The starting design is a 115-residue nanobody that sits against a largely helical surface of a bacterial RyR domain-containing protein. All structures and binding outcomes here come from computation, not measurement.

Target: MAGNSLYEGIPNELLQCVEELAKHVHDMWAEEKKRQGWSYGLHRDDTKKTSPCLIPYEDLPDYEKDYDRVTAVETIKFLINNGYTITKK

Starting nanobody, numbered sequentially along the chain: QVQLQESGGGLVQAGGSLRLSCAVSGITFSISHLYWYRQAPGKQRELVAIIYINGYIKYADSAKGRFTISRDNTKNTVYLQMDNLKPEDTAVYYCNADYFKDDYWGQGTQVTVSS

Two target tyrosines organize the site: Tyr63 meets binder Tyr35, Leu47, Ile50 and Lys58, while Tyr67 meets binder His33, Tyr52, Asp98 and Lys101. Salt bridges flank this aromatic center. Each step alters the incumbent, the best design so far, and every substitution is in the binder.

## Step 1: Ile31Asp, His33Leu, Ile50Met

With Ile31Asp, His33Leu and Ile50Met, predicted binding is weaker. Binder Ile31 has no stable contact to lose, but His33 and Ile50 rest on the two central tyrosines. Reshaping both may disturb that fit, although the variant cannot be placed reliably enough to tell.

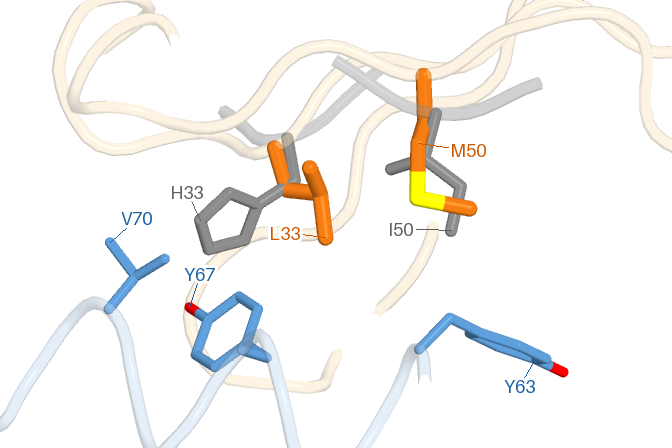
His33Leu and Ile50Met beside target Tyr63, Tyr67 and Val70, with old side chains gray, new ones orange and target residues blue. Each close-up shows one of several predicted models, with close polar atoms joined by dashes; the text counts only contacts that most of the models share.

## Step 2: Asn54Leu, Tyr56Glu, Lys101Gly

Asn54Leu, Tyr56Glu and Lys101Gly send computed binding sharply down, leaving no dependable pose. Leucine cannot reproduce asparagine's hydrogen bond to target Glu74, glutamate replaces a ring lying against target Asn4, Ser5 and Leu6, and glycine forfeits the salt bridge to target Asp68. Any of these could contribute.

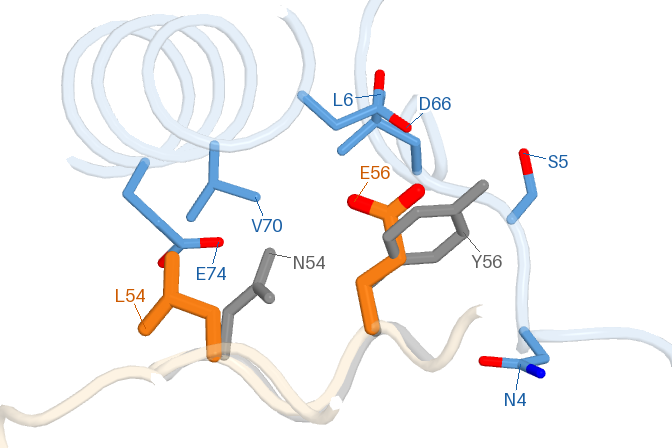
Asn54Leu and Tyr56Glu near target Leu6, Val70 and Glu74.

## Step 3: Asn54Phe, Asp98Asn

The predicted effect of Asn54Phe with Asp98Asn is strongly negative. Phenylalanine puts nonpolar bulk where asparagine bonds to target Glu74, and neutralizing binder Asp98 may weaken its hydrogen bond to target Tyr67. The variant's own contacts are uncertain.

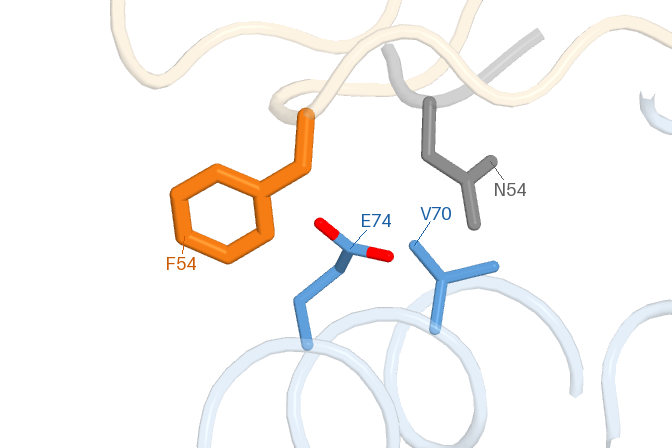
Asn54Phe beside target Val70 and Glu74.

## Step 4: Tyr52Met, Asp102Ser

Tyr52Met and Asp102Ser make predicted binding much weaker, and no clear pose emerges. Binder Tyr52, in CDR2, lies against target Asp66, Tyr67 and Val70 and hydrogen-bonds to the Tyr63 backbone. Flexible methionine offers neither ring nor hydroxyl, while serine gives up a salt bridge to target Arg44.

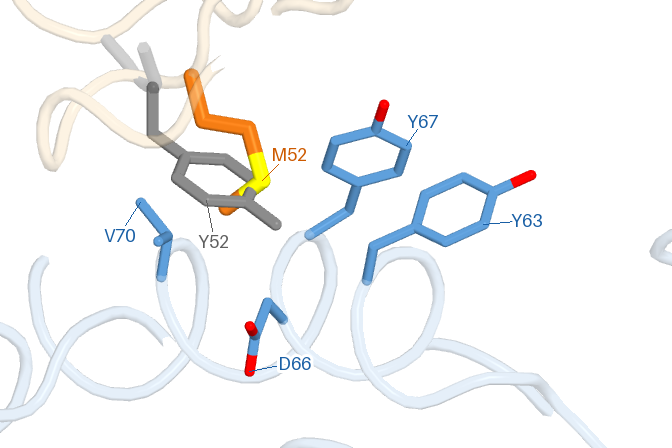
Tyr52Met among target Tyr63, Asp66, Tyr67 and Val70.

## Step 5: Tyr56Lys, Asp98Ser

Computed binding goes far down with Tyr56Lys and Asp98Ser. Lysine lacks the flat face that tyrosine presents to the target's N-terminal loop, and serine may be too short to engage target Tyr67. Without a reliable pose, both explanations are tentative.

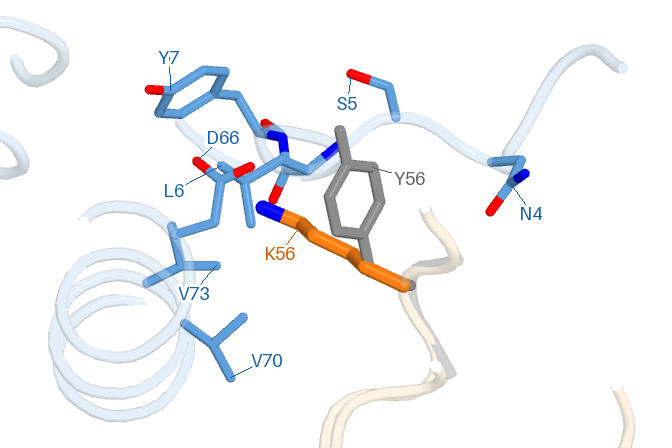
Tyr56Lys near target Asn4, Ser5, Leu6 and Asp66.

## Step 6: Tyr56Asp, Asp102Ser

Pairing Tyr56Asp with Asp102Ser has a large negative predicted effect. The binder gives up both its ring against the N-terminal loop and its charge opposite target Arg44, which may be why it finds no settled position. The starting design remains the incumbent.

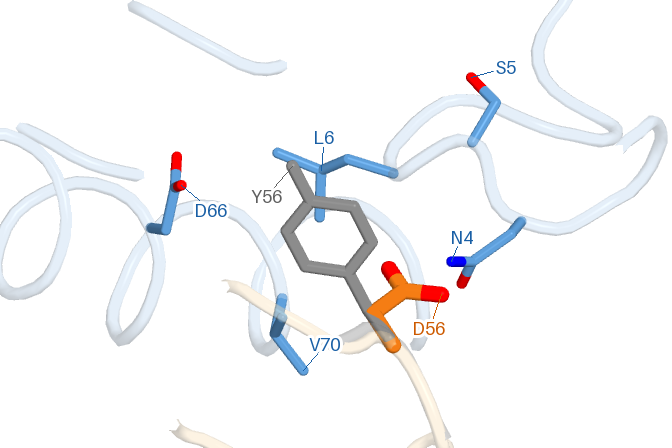
Tyr56Asp near target Asn4, Ser5 and Leu6.

## Step 7: Ile31Asp, Ile53Tyr

With Ile31Asp and Ile53Tyr, predicted binding is stronger, and both carry forward. Where isoleucine only grazes target Val70, the larger Tyr53 lies against Val70 and Glu74. Binder Asp31 makes no stable contact, so the ring is the likelier cause. Elsewhere, binder Tyr56 reaches target Asp66, while binder Lys101 and Asp102 lose their links to target Arg44.

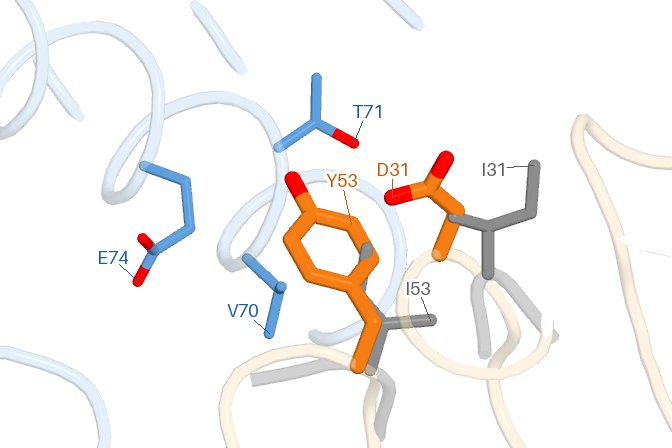
Ile53Tyr and Ile31Asp, with target Val70, Thr71 and Glu74.

## Step 8: Asp98Glu, Lys101Arg

Asp98Glu and Lys101Arg drive computed binding steeply down. Both preserve charge but enlarge CDR3 side chains that meet target Tyr67 and, for lysine, Trp29 and Asp68. The new pose is unresolved, but the result suggests that geometry matters here as well as charge.

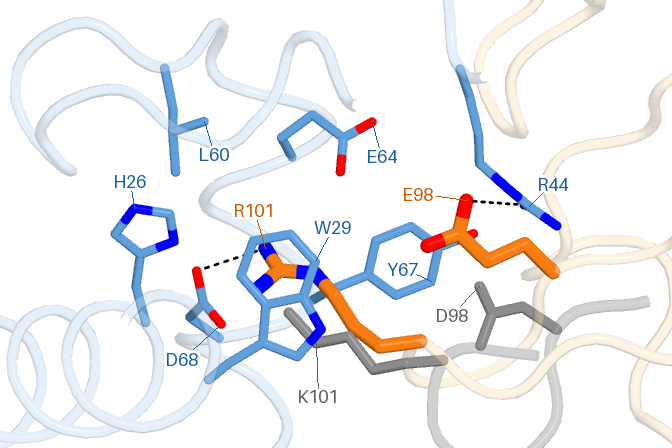
Lys101Arg and Asp98Glu near target Trp29, Tyr67 and Asp68.

## Step 9: Tyr52Trp, Tyr53Leu, Phe100Ala

Predicted binding is far weaker after Tyr52Trp, Tyr53Leu and Phe100Ala, with no trustworthy placement. Tryptophan may crowd the site between target Tyr63 and Val70, leucine removes the ring beside target Glu74, and alanine drops a glancing contact with target Tyr67. Their effects cannot be separated.

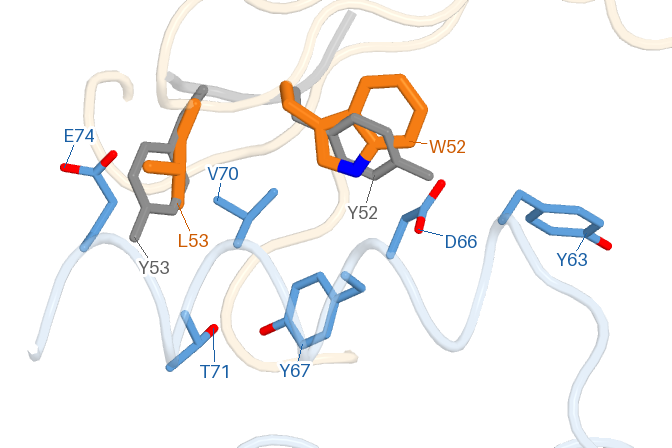
Tyr52Trp and Tyr53Leu near target Tyr63, Val70 and Glu74.

## Step 10: Tyr52Phe, Tyr56Phe

Tyr52Phe and Tyr56Phe have a negative predicted effect. Both rings keep their neighbors, but position 52 loses its hydrogen bond to the target Tyr63 backbone, and binder Asn54 slips off target Val70. The Tyr52 hydroxyl therefore seems useful, though two hydroxyls are removed together.

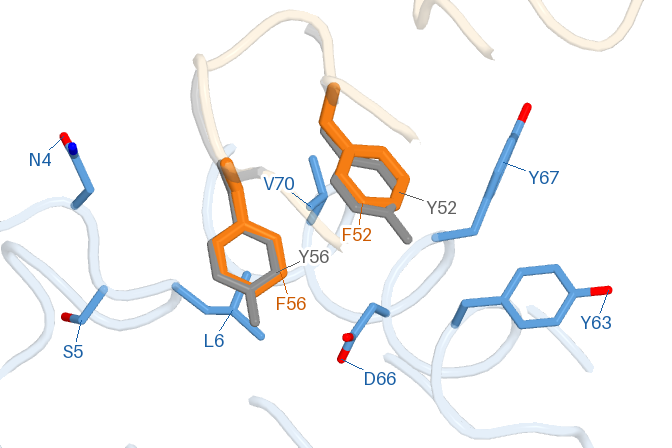
Tyr52Phe and Tyr56Phe beside target Leu6, Tyr63 and Asp66.

## Step 11: Tyr53Trp, Asn54Phe

Under Tyr53Trp and Asn54Phe, computed binding goes down markedly and the pose becomes uncertain. Two enlarged neighbors may overfill the surface at target Val70 and Glu74. As in steps 2 and 3, the side-chain hydrogen bond to Glu74 is also sacrificed.

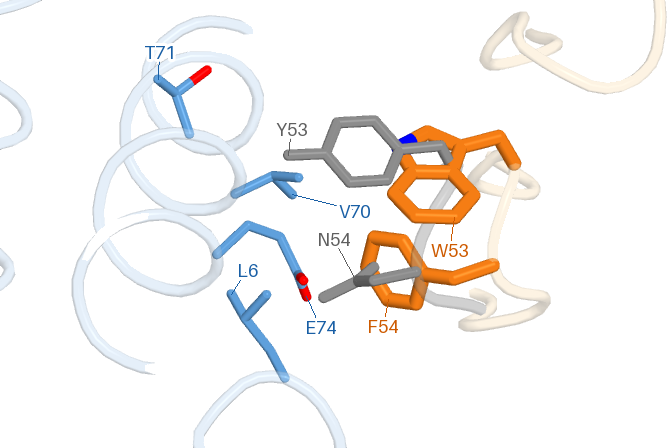
Tyr53Trp and Asn54Phe near target Val70, Thr71 and Glu74.

## Step 12: Tyr35Ser, Lys101Ile

Computed binding goes up with Tyr35Ser and Lys101Ile, giving a new incumbent. Binder position 35 only brushes target Tyr67, before and after. Isoleucine surrenders lysine's contacts with target Tyr67 and Asp68 but stays against Trp29, adding a backbone hydrogen bond there.

Binder Asp98 loses its hydrogen bond to target Tyr67, while binder Asp102 gains a salt bridge to target Lys33 and binder Asp103 a backbone hydrogen bond to target Arg44. The benefit may lie in this wider CDR3 rearrangement.

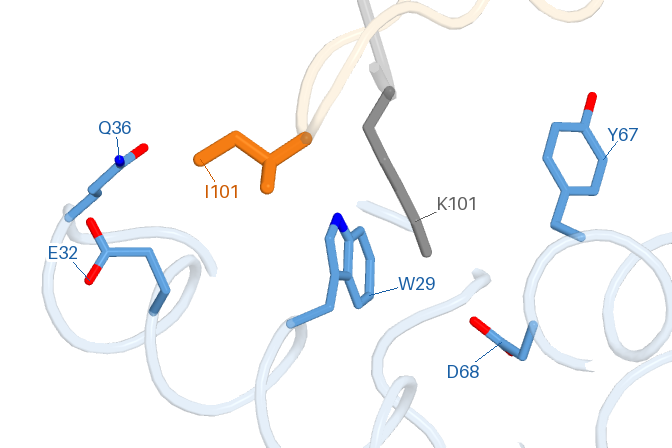
Lys101Ile near target Trp29, Tyr67 and Asp68.

## Step 13: Lys58Asn, Ile101Lys

Lys58Asn and Ile101Lys leave predicted binding much weaker. In a shifted pose, binder Lys101 regains target Asp68 and bonds to His26, although binder Asp103 loses target Arg44. The likelier cost is at position 58, where short, neutral asparagine abandons salt bridges to target Asp62 and Asp66 and scarcely reaches Tyr63.

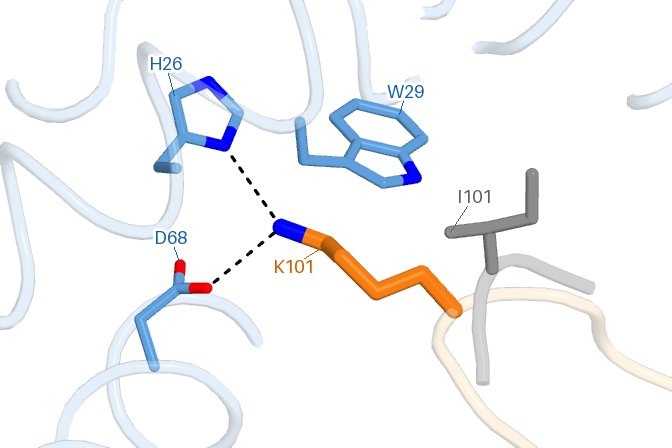
Ile101Lys with target His26, Trp29 and Asp68.

## Step 14: His33Ile, Tyr52Met, Ile101Glu

For His33Ile, Tyr52Met and Ile101Glu, the predicted effect is heavily negative. Two rings that meet target Tyr67 disappear, and glutamate brings negative charge toward target Asp68. Lost packing and repulsion are plausible, but no reliable pose confirms either.

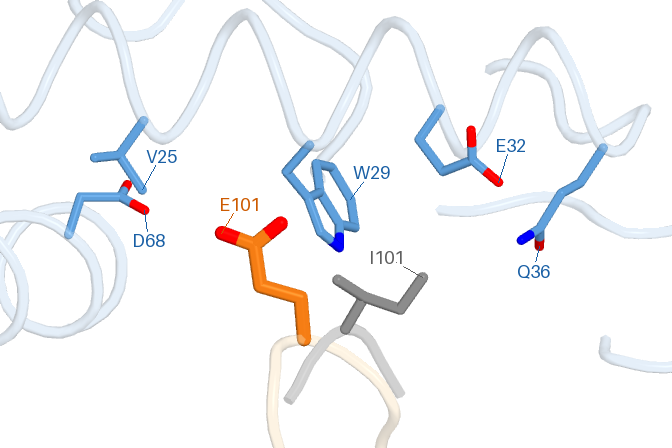
Ile101Glu near target Trp29, Glu32 and Asp68.

## Step 15: His33Leu, Ile50Met, Ile101Lys

His33Leu, Ile50Met and Ile101Lys make predicted binding stronger, and all are kept. The pose shifts, with leucine on target Tyr67 and methionine on Tyr63. Lysine lies along target His26, Trp29 and Cys53, hydrogen-bonding to His26 and pairing with Asp68. Binder Asp31 and Tyr53 gain hydrogen bonds to target Tyr67 and Thr71, respectively, while losses include binder Lys58's bridge to target Asp62.

This design contains all three substitutions of step 1 and differs from that variant only by Tyr35Ser and Ile53Tyr. Their value thus appears to depend on the surrounding residues.

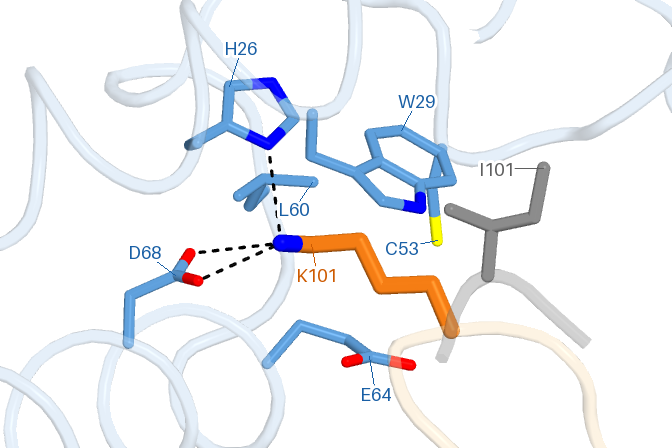
Ile101Lys among target His26, Trp29, Cys53 and Asp68.

## Step 16: Tyr99Phe, Asp102Glu

Tyr99Phe and Asp102Glu leave computed binding essentially unchanged, so the incumbent stays. Either ring only skims target Tyr67, and either acid pairs with target Lys33 while resting against Arg44.

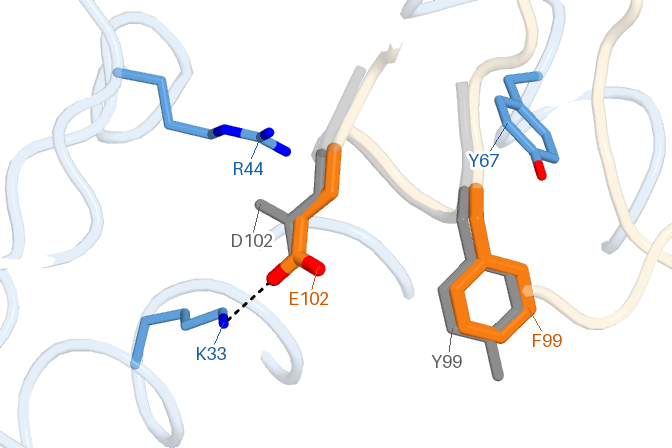
Asp102Glu and Tyr99Phe with target Lys33, Arg44 and Tyr67.

## What the predictions favor

The best design comes from step 15. It carries Ile31Asp, His33Leu, Tyr35Ser, Ile50Met and Ile53Tyr, with a confidently modelled interface and far stronger predicted binding than the start.

Final sequence: QVQLQESGGGLVQAGGSLRLSCAVSGITFSDSLLSWYRQAPGKQRELVAMIYYNGYIKYADSAKGRFTISRDNTKNTVYLQMDNLKPEDTAVYYCNADYFKDDYWGQGTQVTVSS

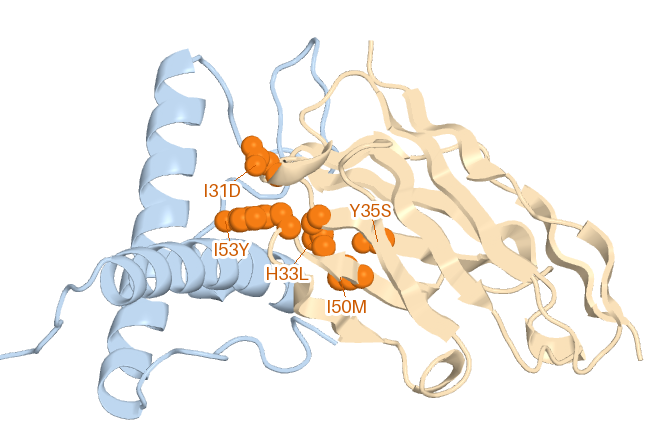
The final complex, with the target pale blue, the binder pale orange and side chains that differ from the start as orange spheres.

The predictions favor covering target Tyr63, Tyr67 and Val70 with side chains that combine packing and hydrogen bonding: tyrosines at binder positions 52 and 53, beside a small polar Asn54 for target Glu74. A ring at 56 suits the target's N-terminal loop. Nonpolar Leu33 and Met50 fit the central tyrosines in a binder that also has Ser35 and Tyr53.

Around this center, they favor binder Lys58 opposite target Asp66, binder Asp98 against target Tyr67, and either acid at 102 opposite target Lys33. Position 101 meets target Trp29 with lysine or isoleucine, depending on context.

The changes to avoid, all judged in combinations, are replacing binder Tyr52 or Asp98, making 54 bulky and nonpolar, charging 56, neutralizing 58, and placing glycine, glutamate or arginine at 101.